# Nanobody substitutions at an acidic helical surface of a YecA family protein

The site on this bacterial YecA family protein posed a mixed chemical problem. Its helices carried nonpolar side chains among aspartates and glutamates, so a binder had to cover greasy surface without stripping water from charges that it left unpaired. All structures and changes in binding described here came from computation, not experiment.

Target sequence: MPSGDNALDFATISDIFLAHGSLQSPAFFDGYLCARLALEDISAEDWLGQICAALGVEEPATREDAEKLLAWRSMAKERLDAQEMSFEPLLPDELFSLAERAQSLALWCQGFHEVVGEVDHDQRSRWSTPLQEGVSDIEQLSRIDDDIEESSENENDLFALTEHARMTALMLYVEQHPGQPDVEKPEQSFEEGLKEEGLDGEDGEPRH

Starting nanobody (VHH): EVQLVESGGGLVQAGGSLRLSCVASGIILRDHRMAWYRQPPGNERDWVATIWGPAKIYADSVKGRFTVSRDNAKNTLYLQMNSLEPEDTATYYCWDYDSKIWGQGTLVTVSS

Residues were numbered sequentially along each chain, not by an antibody scheme. At the start, the binder's CDR2 loop supplied most of the packing through Trp52, Pro54, Ala55 and Ile57, joined by framework Trp47. Binder Arg33 paired with target Asp137, and binder Tyr97 hydrogen-bonded to target Gln140. A script chose the substitutions, making each on the baseline, the best binder design up to that point.

## Design 1: Thr50 to Tyr

Predicted affinity declined from the baseline with Thr50 to Tyr. This CDR2 threonine had only grazed target Gln140, and with tyrosine the binder could not be placed reliably. The larger ring may have lacked room, since a light contact need not mean empty space. Thr50 stayed.

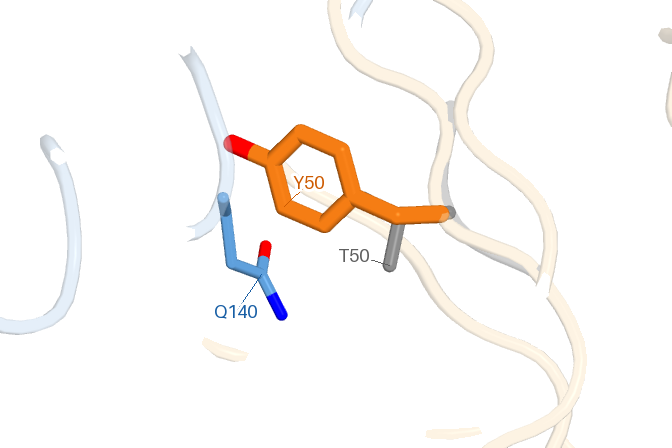
Thr50 to Tyr, laid onto the earlier pose, with the old side chain gray, the new one orange and target Gln140 blue. Only one of the repeated predictions is pictured each time, with dashes for its possible hydrogen bonds; the text goes by what most predictions agree on, which may be fewer bonds.

## Design 2: Pro54 to His

On this prediction, Pro54 to His made binding stronger. The CDR2 proline had rested against target Ile148, Asn154, Asp157 and Leu158. Histidine kept all but Asn154 and added a backbone hydrogen bond to Asp157, while binder Trp47 and Thr50 gained contacts with target Gln140. Replacing proline frees a backbone NH and relaxes the loop, which may have helped alongside the new aromatic ring. His54 entered the baseline.

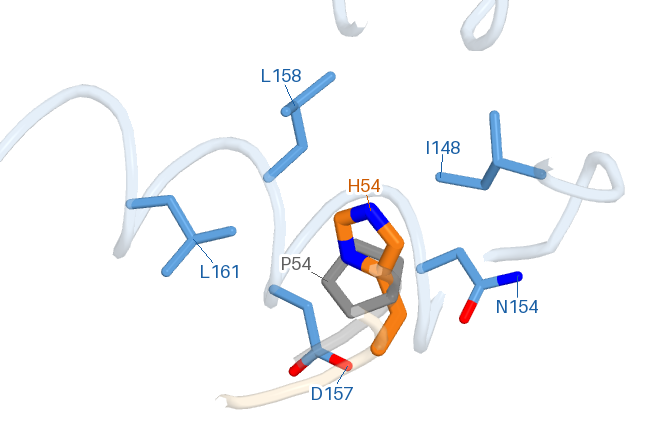
Pro54 to His among target Ile148, Asn154, Asp157, Leu158 and Leu161.

## Design 3: Ile57 to Leu and Lys100 to Asp

Ile57 to Leu with Lys100 to Asp gave a far worse predicted binder. In the baseline, Ile57 of CDR2 lay against target Gln140, Arg143 and Ile144, and Lys100 of CDR3 formed a salt bridge with target Glu133. The variant had no dependable bound arrangement. An aspartate could have repelled Glu133, but this pair could not separate charge reversal from altered shape. Both were discarded.

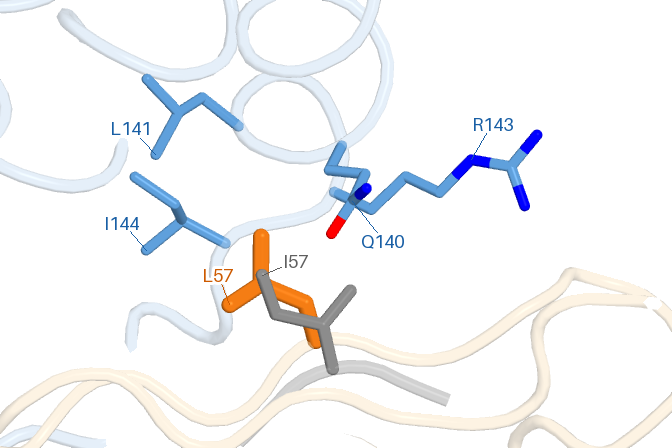
Ile57 to Leu beside target Gln140, Leu141, Arg143 and Ile144.

## Design 4: Arg33 to Ile

Computed affinity fell far below the baseline with Arg33 to Ile. This CDR1 arginine had touched and paired with target Asp137 and hydrogen-bonded to target Gln140. Short, nonpolar isoleucine could supply neither polar interaction, which probably explained why no convincing complex emerged. Arg33 was retained.

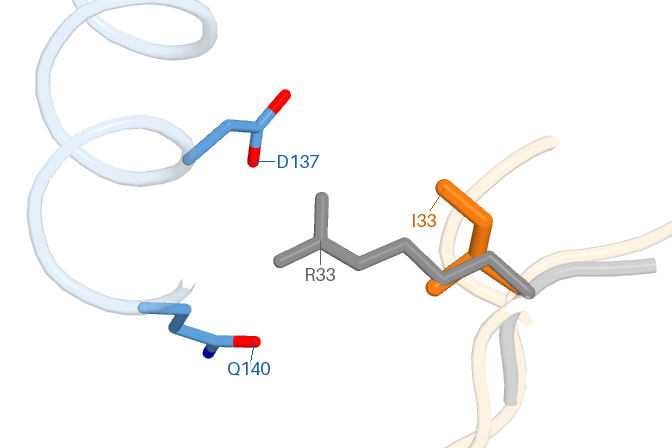
Arg33 to Ile, laid onto the earlier pose, near target Asp137 and Gln140.

## Design 5: Ile57 to Leu

Ile57 to Leu alone was predicted to make binding much weaker. Isoleucine had fitted against target Gln140, Arg143 and Ile144, whereas leucine left the binder's placement uncertain, with no contacts to explain why. Moving one branch of a side chain thus sufficed for a large loss, so design 3 could not be blamed specifically on binder Asp100. The baseline stood.

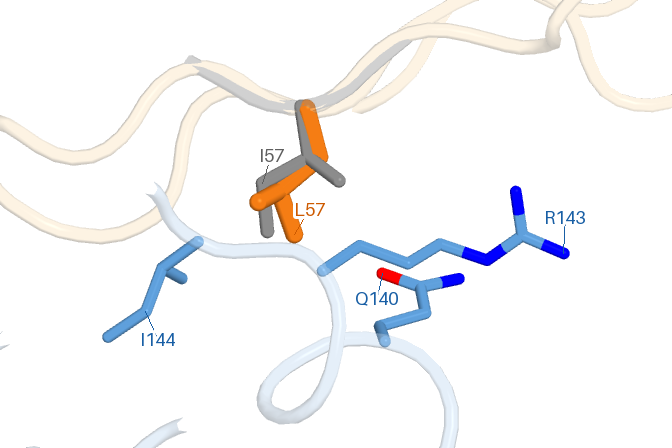
Ile57 to Leu, laid onto the earlier pose, with target Gln140, Arg143 and Ile144.

## Design 6: Trp52 to Glu

Trp52 to Glu yielded a far worse binder in the model. The broad CDR2 indole had covered target Asp137, Leu141, Leu161 and His164, and no trustworthy pose was found without it. Glutamate likely both removed nonpolar cover and brought negative charge close to Asp137. Trp52 stayed.

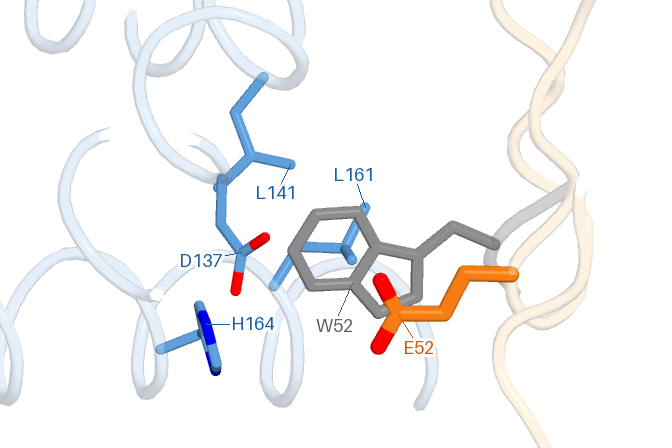
Trp52 to Glu, laid onto the earlier pose, against target Asp137, Leu141, Leu161 and His164.

## Design 7: Ile57 to Leu and Tyr97 to Arg

Predicted affinity improved over the baseline with Ile57 to Leu and Tyr97 to Arg. In CDR3, tyrosine's hydrogen bond to target Gln140 gave way to arginine's salt bridges with target Glu133 and Asp137. The binder shifted, and its Leu57 exchanged target Arg143 for Leu141 while keeping Gln140 and Ile144.

Because Leu57 alone had fared badly on the same baseline, Arg97 made the difference in its presence, perhaps by anchoring a pose that suited leucine. Arg97 was not tested with Ile57. Both substitutions were carried forward.

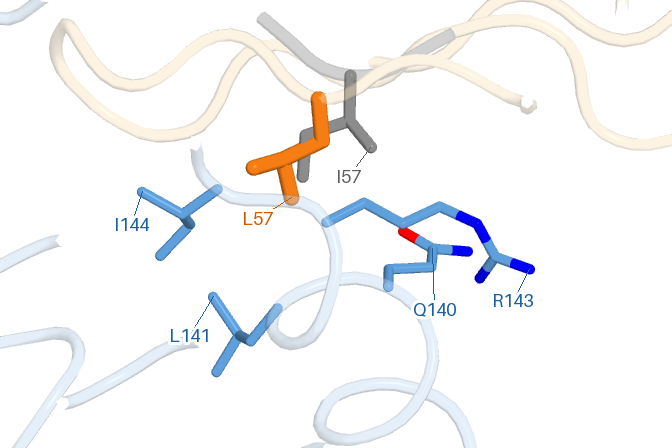
Ile57 to Leu among target Gln140, Leu141, Arg143 and Ile144.

## Design 8: Leu57 to Val and Arg97 to Asn

As modelled, Leu57 to Val with Arg97 to Asn made binding much weaker. The pose moved, and the shorter valine touched target Arg143 and Ile144 but no longer Gln140 or Leu141. Neutral asparagine lost the bridges to target Glu133 and Asp137 and found no consistent partner. Either loss could have mattered, and neither substitution was kept.

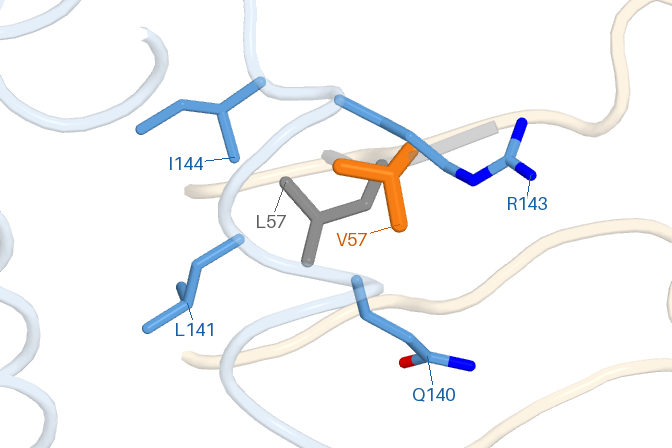
Leu57 to Val beside target Gln140, Leu141, Arg143 and Ile144.

## Design 9: Arg33 to Lys

Arg33 to Lys gave a worse predicted binder. Lysine preserved the salt bridge to target Asp137, and binder Arg97 even gained packing against target Glu133, so the contacts did not explain the decline. Possibly arginine's flat guanidinium offered hydrogen-bonding geometry that lysine could not match. Arg33 remained.

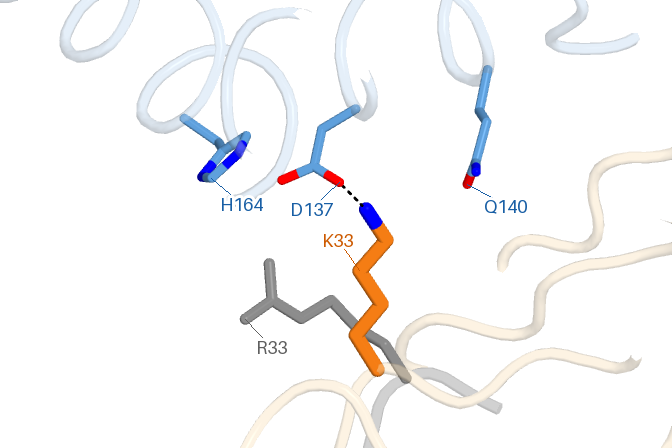
Arg33 to Lys near target Asp137, Gln140 and His164.

## Design 10: His54 to Phe

Computed affinity rose far above the baseline with His54 to Phe. By this stage, histidine lay against target Glu153 and hydrogen-bonded to target Asp157. Phenylalanine kept the backbone hydrogen bond to Asp157 and nestled among target Ala102, Ile148, Asn154, Asp157, Leu158 and Leu161. The binder repositioned, and its CDR1 Arg30 gained salt bridges to target Glu153 and Asp157.

A nonpolar ring costs less to remove from water than a polar imidazole, which probably suited this largely hydrophobic pocket. The new charge pairs may also have contributed. Phe54 joined the baseline.

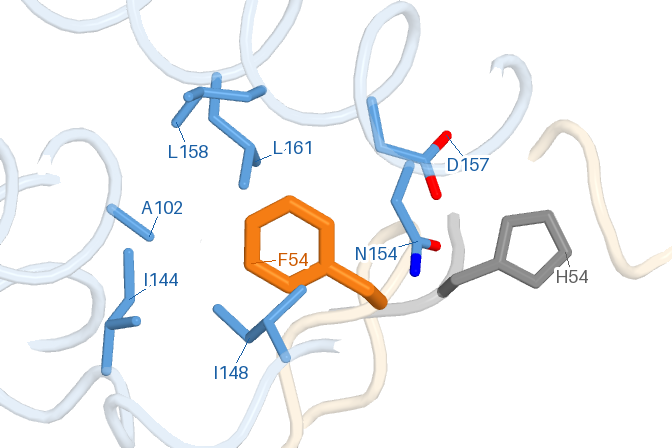
His54 to Phe among target Ala102, Ile148, Asn154, Asp157, Leu158 and Leu161.

## Design 11: Tyr58 to His and Arg97 to Gln

On this prediction, Tyr58 to His with Arg97 to Gln left binding about the same. CDR2 position 58 kept its backbone hydrogen bond to target Arg143, an interaction that need not depend on the side chain. Glutamine lost the salt bridges to target Glu133 and Asp137 and merely brushed Glu133. Those bridges may have been dispensable once the binder carried Phe54, although His58 could have offset their loss. Neither substitution was adopted.

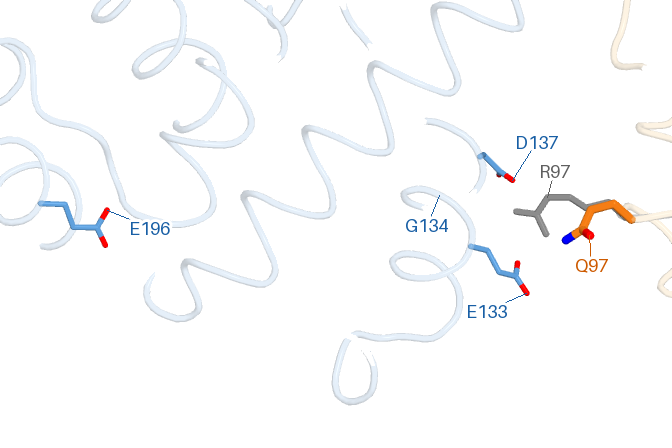
Arg97 to Gln near target Glu133, Gly134, Asp137 and Glu196.

## Design 12: Phe54 to Leu and Arg97 to Tyr

Phe54 to Leu with Arg97 to Tyr produced a far worse computed binder. Leucine did not reach target Ala102, and tyrosine traded the bridges to target Glu133 and Asp137 for contact with target Glu205. In the altered pose, binder Trp47 left target Gln140 and Arg143, and binder Thr50 lost its hydrogen bond to Gln140. A new backbone hydrogen bond between binder Lys56 and target Asp145 evidently did not compensate. The pair left individual effects unresolved, and both were dropped.

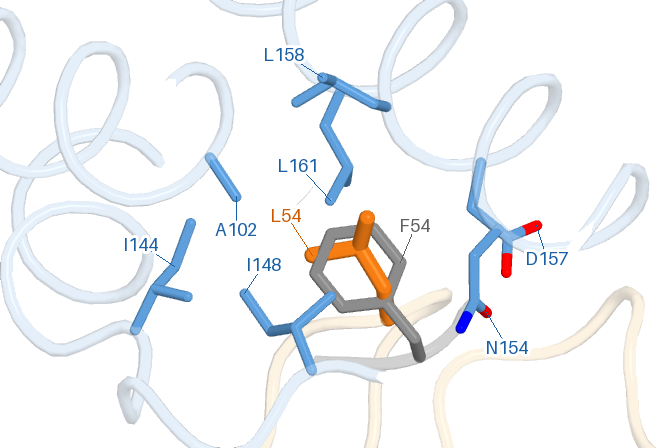
Phe54 to Leu with target Ala102, Ile148, Asp157, Leu158 and Leu161.

## Design 13: Lys100 to Arg

Predicted affinity stayed near the baseline with Lys100 to Arg. Both side chains formed a salt bridge with target Glu133, suggesting that either positive group served here, unlike at binder position 33. Lys100 was kept.

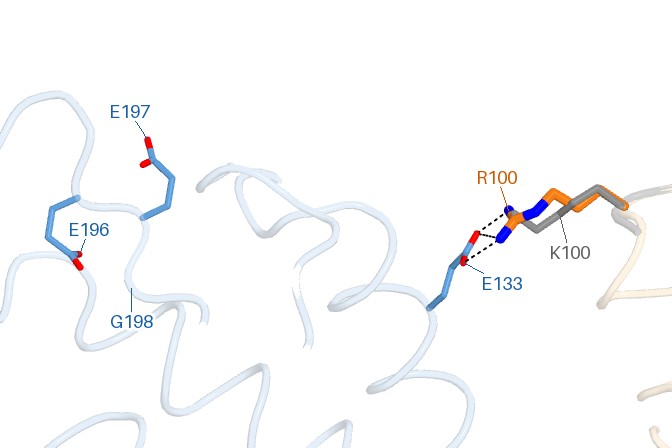
Lys100 to Arg near target Glu133, Glu196, Glu197 and Gly198.

## Design 14: Phe54 to Glu

Phe54 to Glu was computed to make binding much weaker. Phenylalanine had occupied the pocket lined by target Ala102, Ile148, Leu158 and Leu161, while the variant had no credible placement. Burying a carboxylate there, next to target Asp157, would probably have been costly. Phe54 stayed.

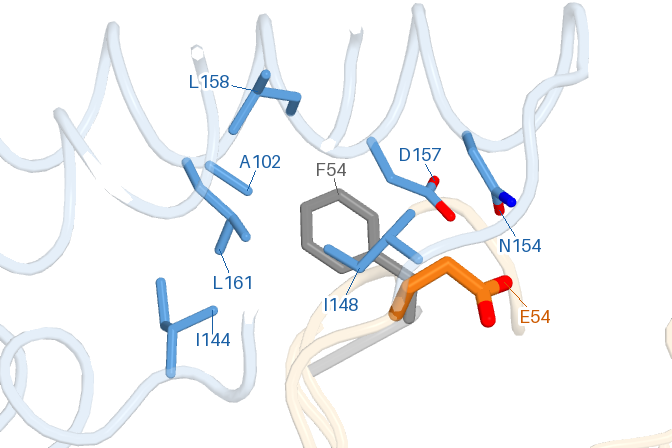
Phe54 to Glu among target Ala102, Ile148, Asp157, Leu158 and Leu161.

## Design 15: Trp52 to Leu

Trp52 to Leu gave a far worse predicted binder. Without the indole spanning target Asp137, Leu141, Leu161 and His164, the complex was again poorly defined. Since both glutamate and leucine fared badly, the position seemed to need tryptophan's breadth as well as its nonpolar character. The baseline was unchanged.

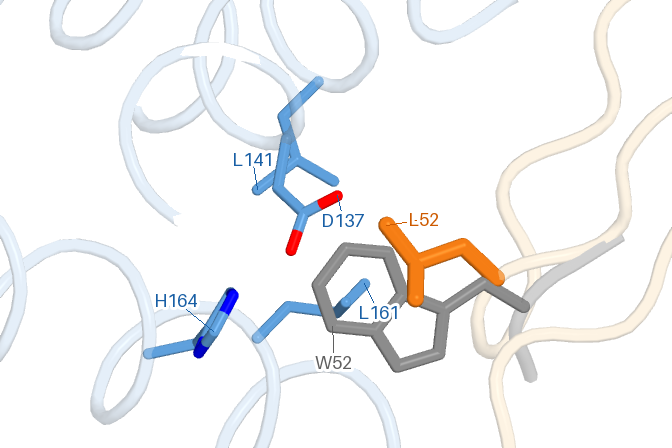
Trp52 to Leu beside target Asp137, Leu141, Leu161 and His164.

## Design 16: Phe54 to Leu

Modelled affinity dropped far below the baseline with Phe54 to Leu alone. Leucine retained the pocket contacts except target Ala102, but the binder moved. Its Trp47 and Thr50 lost target Gln140, and its Leu57 lost target Leu141. The ring therefore seemed to seat the wider interface as well as fill its own pocket. This substitution could by itself have accounted for the large loss in design 12, and it was rejected.

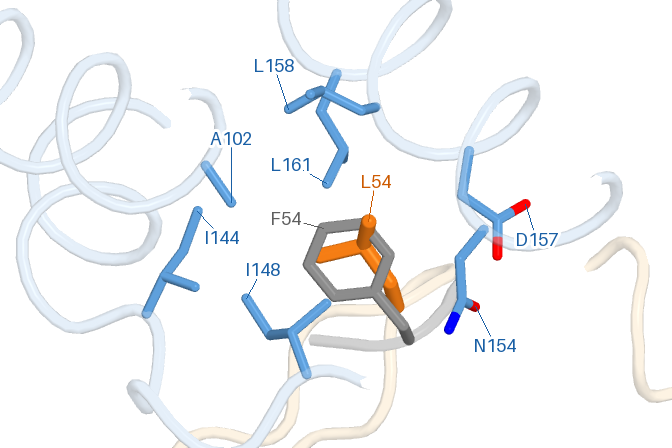
Phe54 to Leu among target Ala102, Ile148, Asp157, Leu158 and Leu161.

## The resulting nanobody

Design 10 was the best overall, with a confidently modelled interface and far better predicted binding than the start. It carried Pro54 to Phe, Ile57 to Leu and Tyr97 to Arg.

Final sequence: EVQLVESGGGLVQAGGSLRLSCVASGIILRDHRMAWYRQPPGNERDWVATIWGFAKLYADSVKGRFTVSRDNAKNTLYLQMNSLEPEDTATYYCWDRDSKIWGQGTLVTVSS

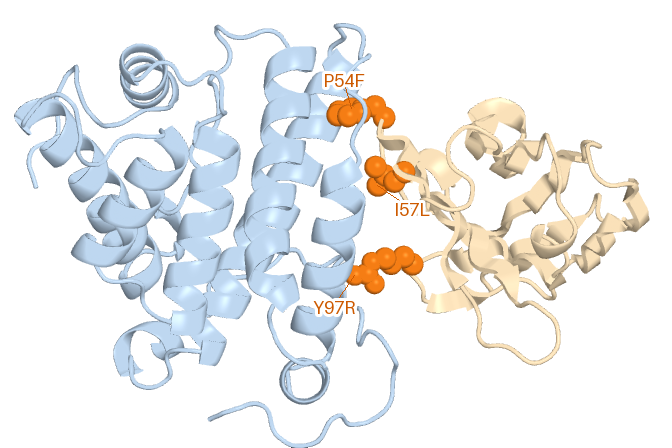
The whole final complex, with the target pale blue, the binder pale orange and side chains that differ from the start as orange spheres.

## What the predictions favored

The predictions favored an aromatic CDR2 core, with binder Trp52 across target Leu141, Leu161 and His164, and binder Phe54 reaching toward target Ala102. Beside these, binder Thr50 and Trp47 held target Gln140. Binder Leu57 depended on context, becoming acceptable when Arg97 accompanied it.

Around this core, they favored positive binder side chains facing the target's acids. Position 33 preferred arginine opposite target Asp137, whereas position 100 accepted lysine or arginine opposite target Glu133. Binder Arg97 appeared less necessary after Phe54 arrived, and the bridges from binder Arg30 were never tested by substitution.

On the binder, the predictions argued against acidic or smaller aliphatic replacements for the rings at 52 and 54, a bulky tyrosine at 50, and shortening 57 and 97 together. Even apparently conservative exchanges, such as lysine at 33 or leucine alone at 57, carried a predicted cost.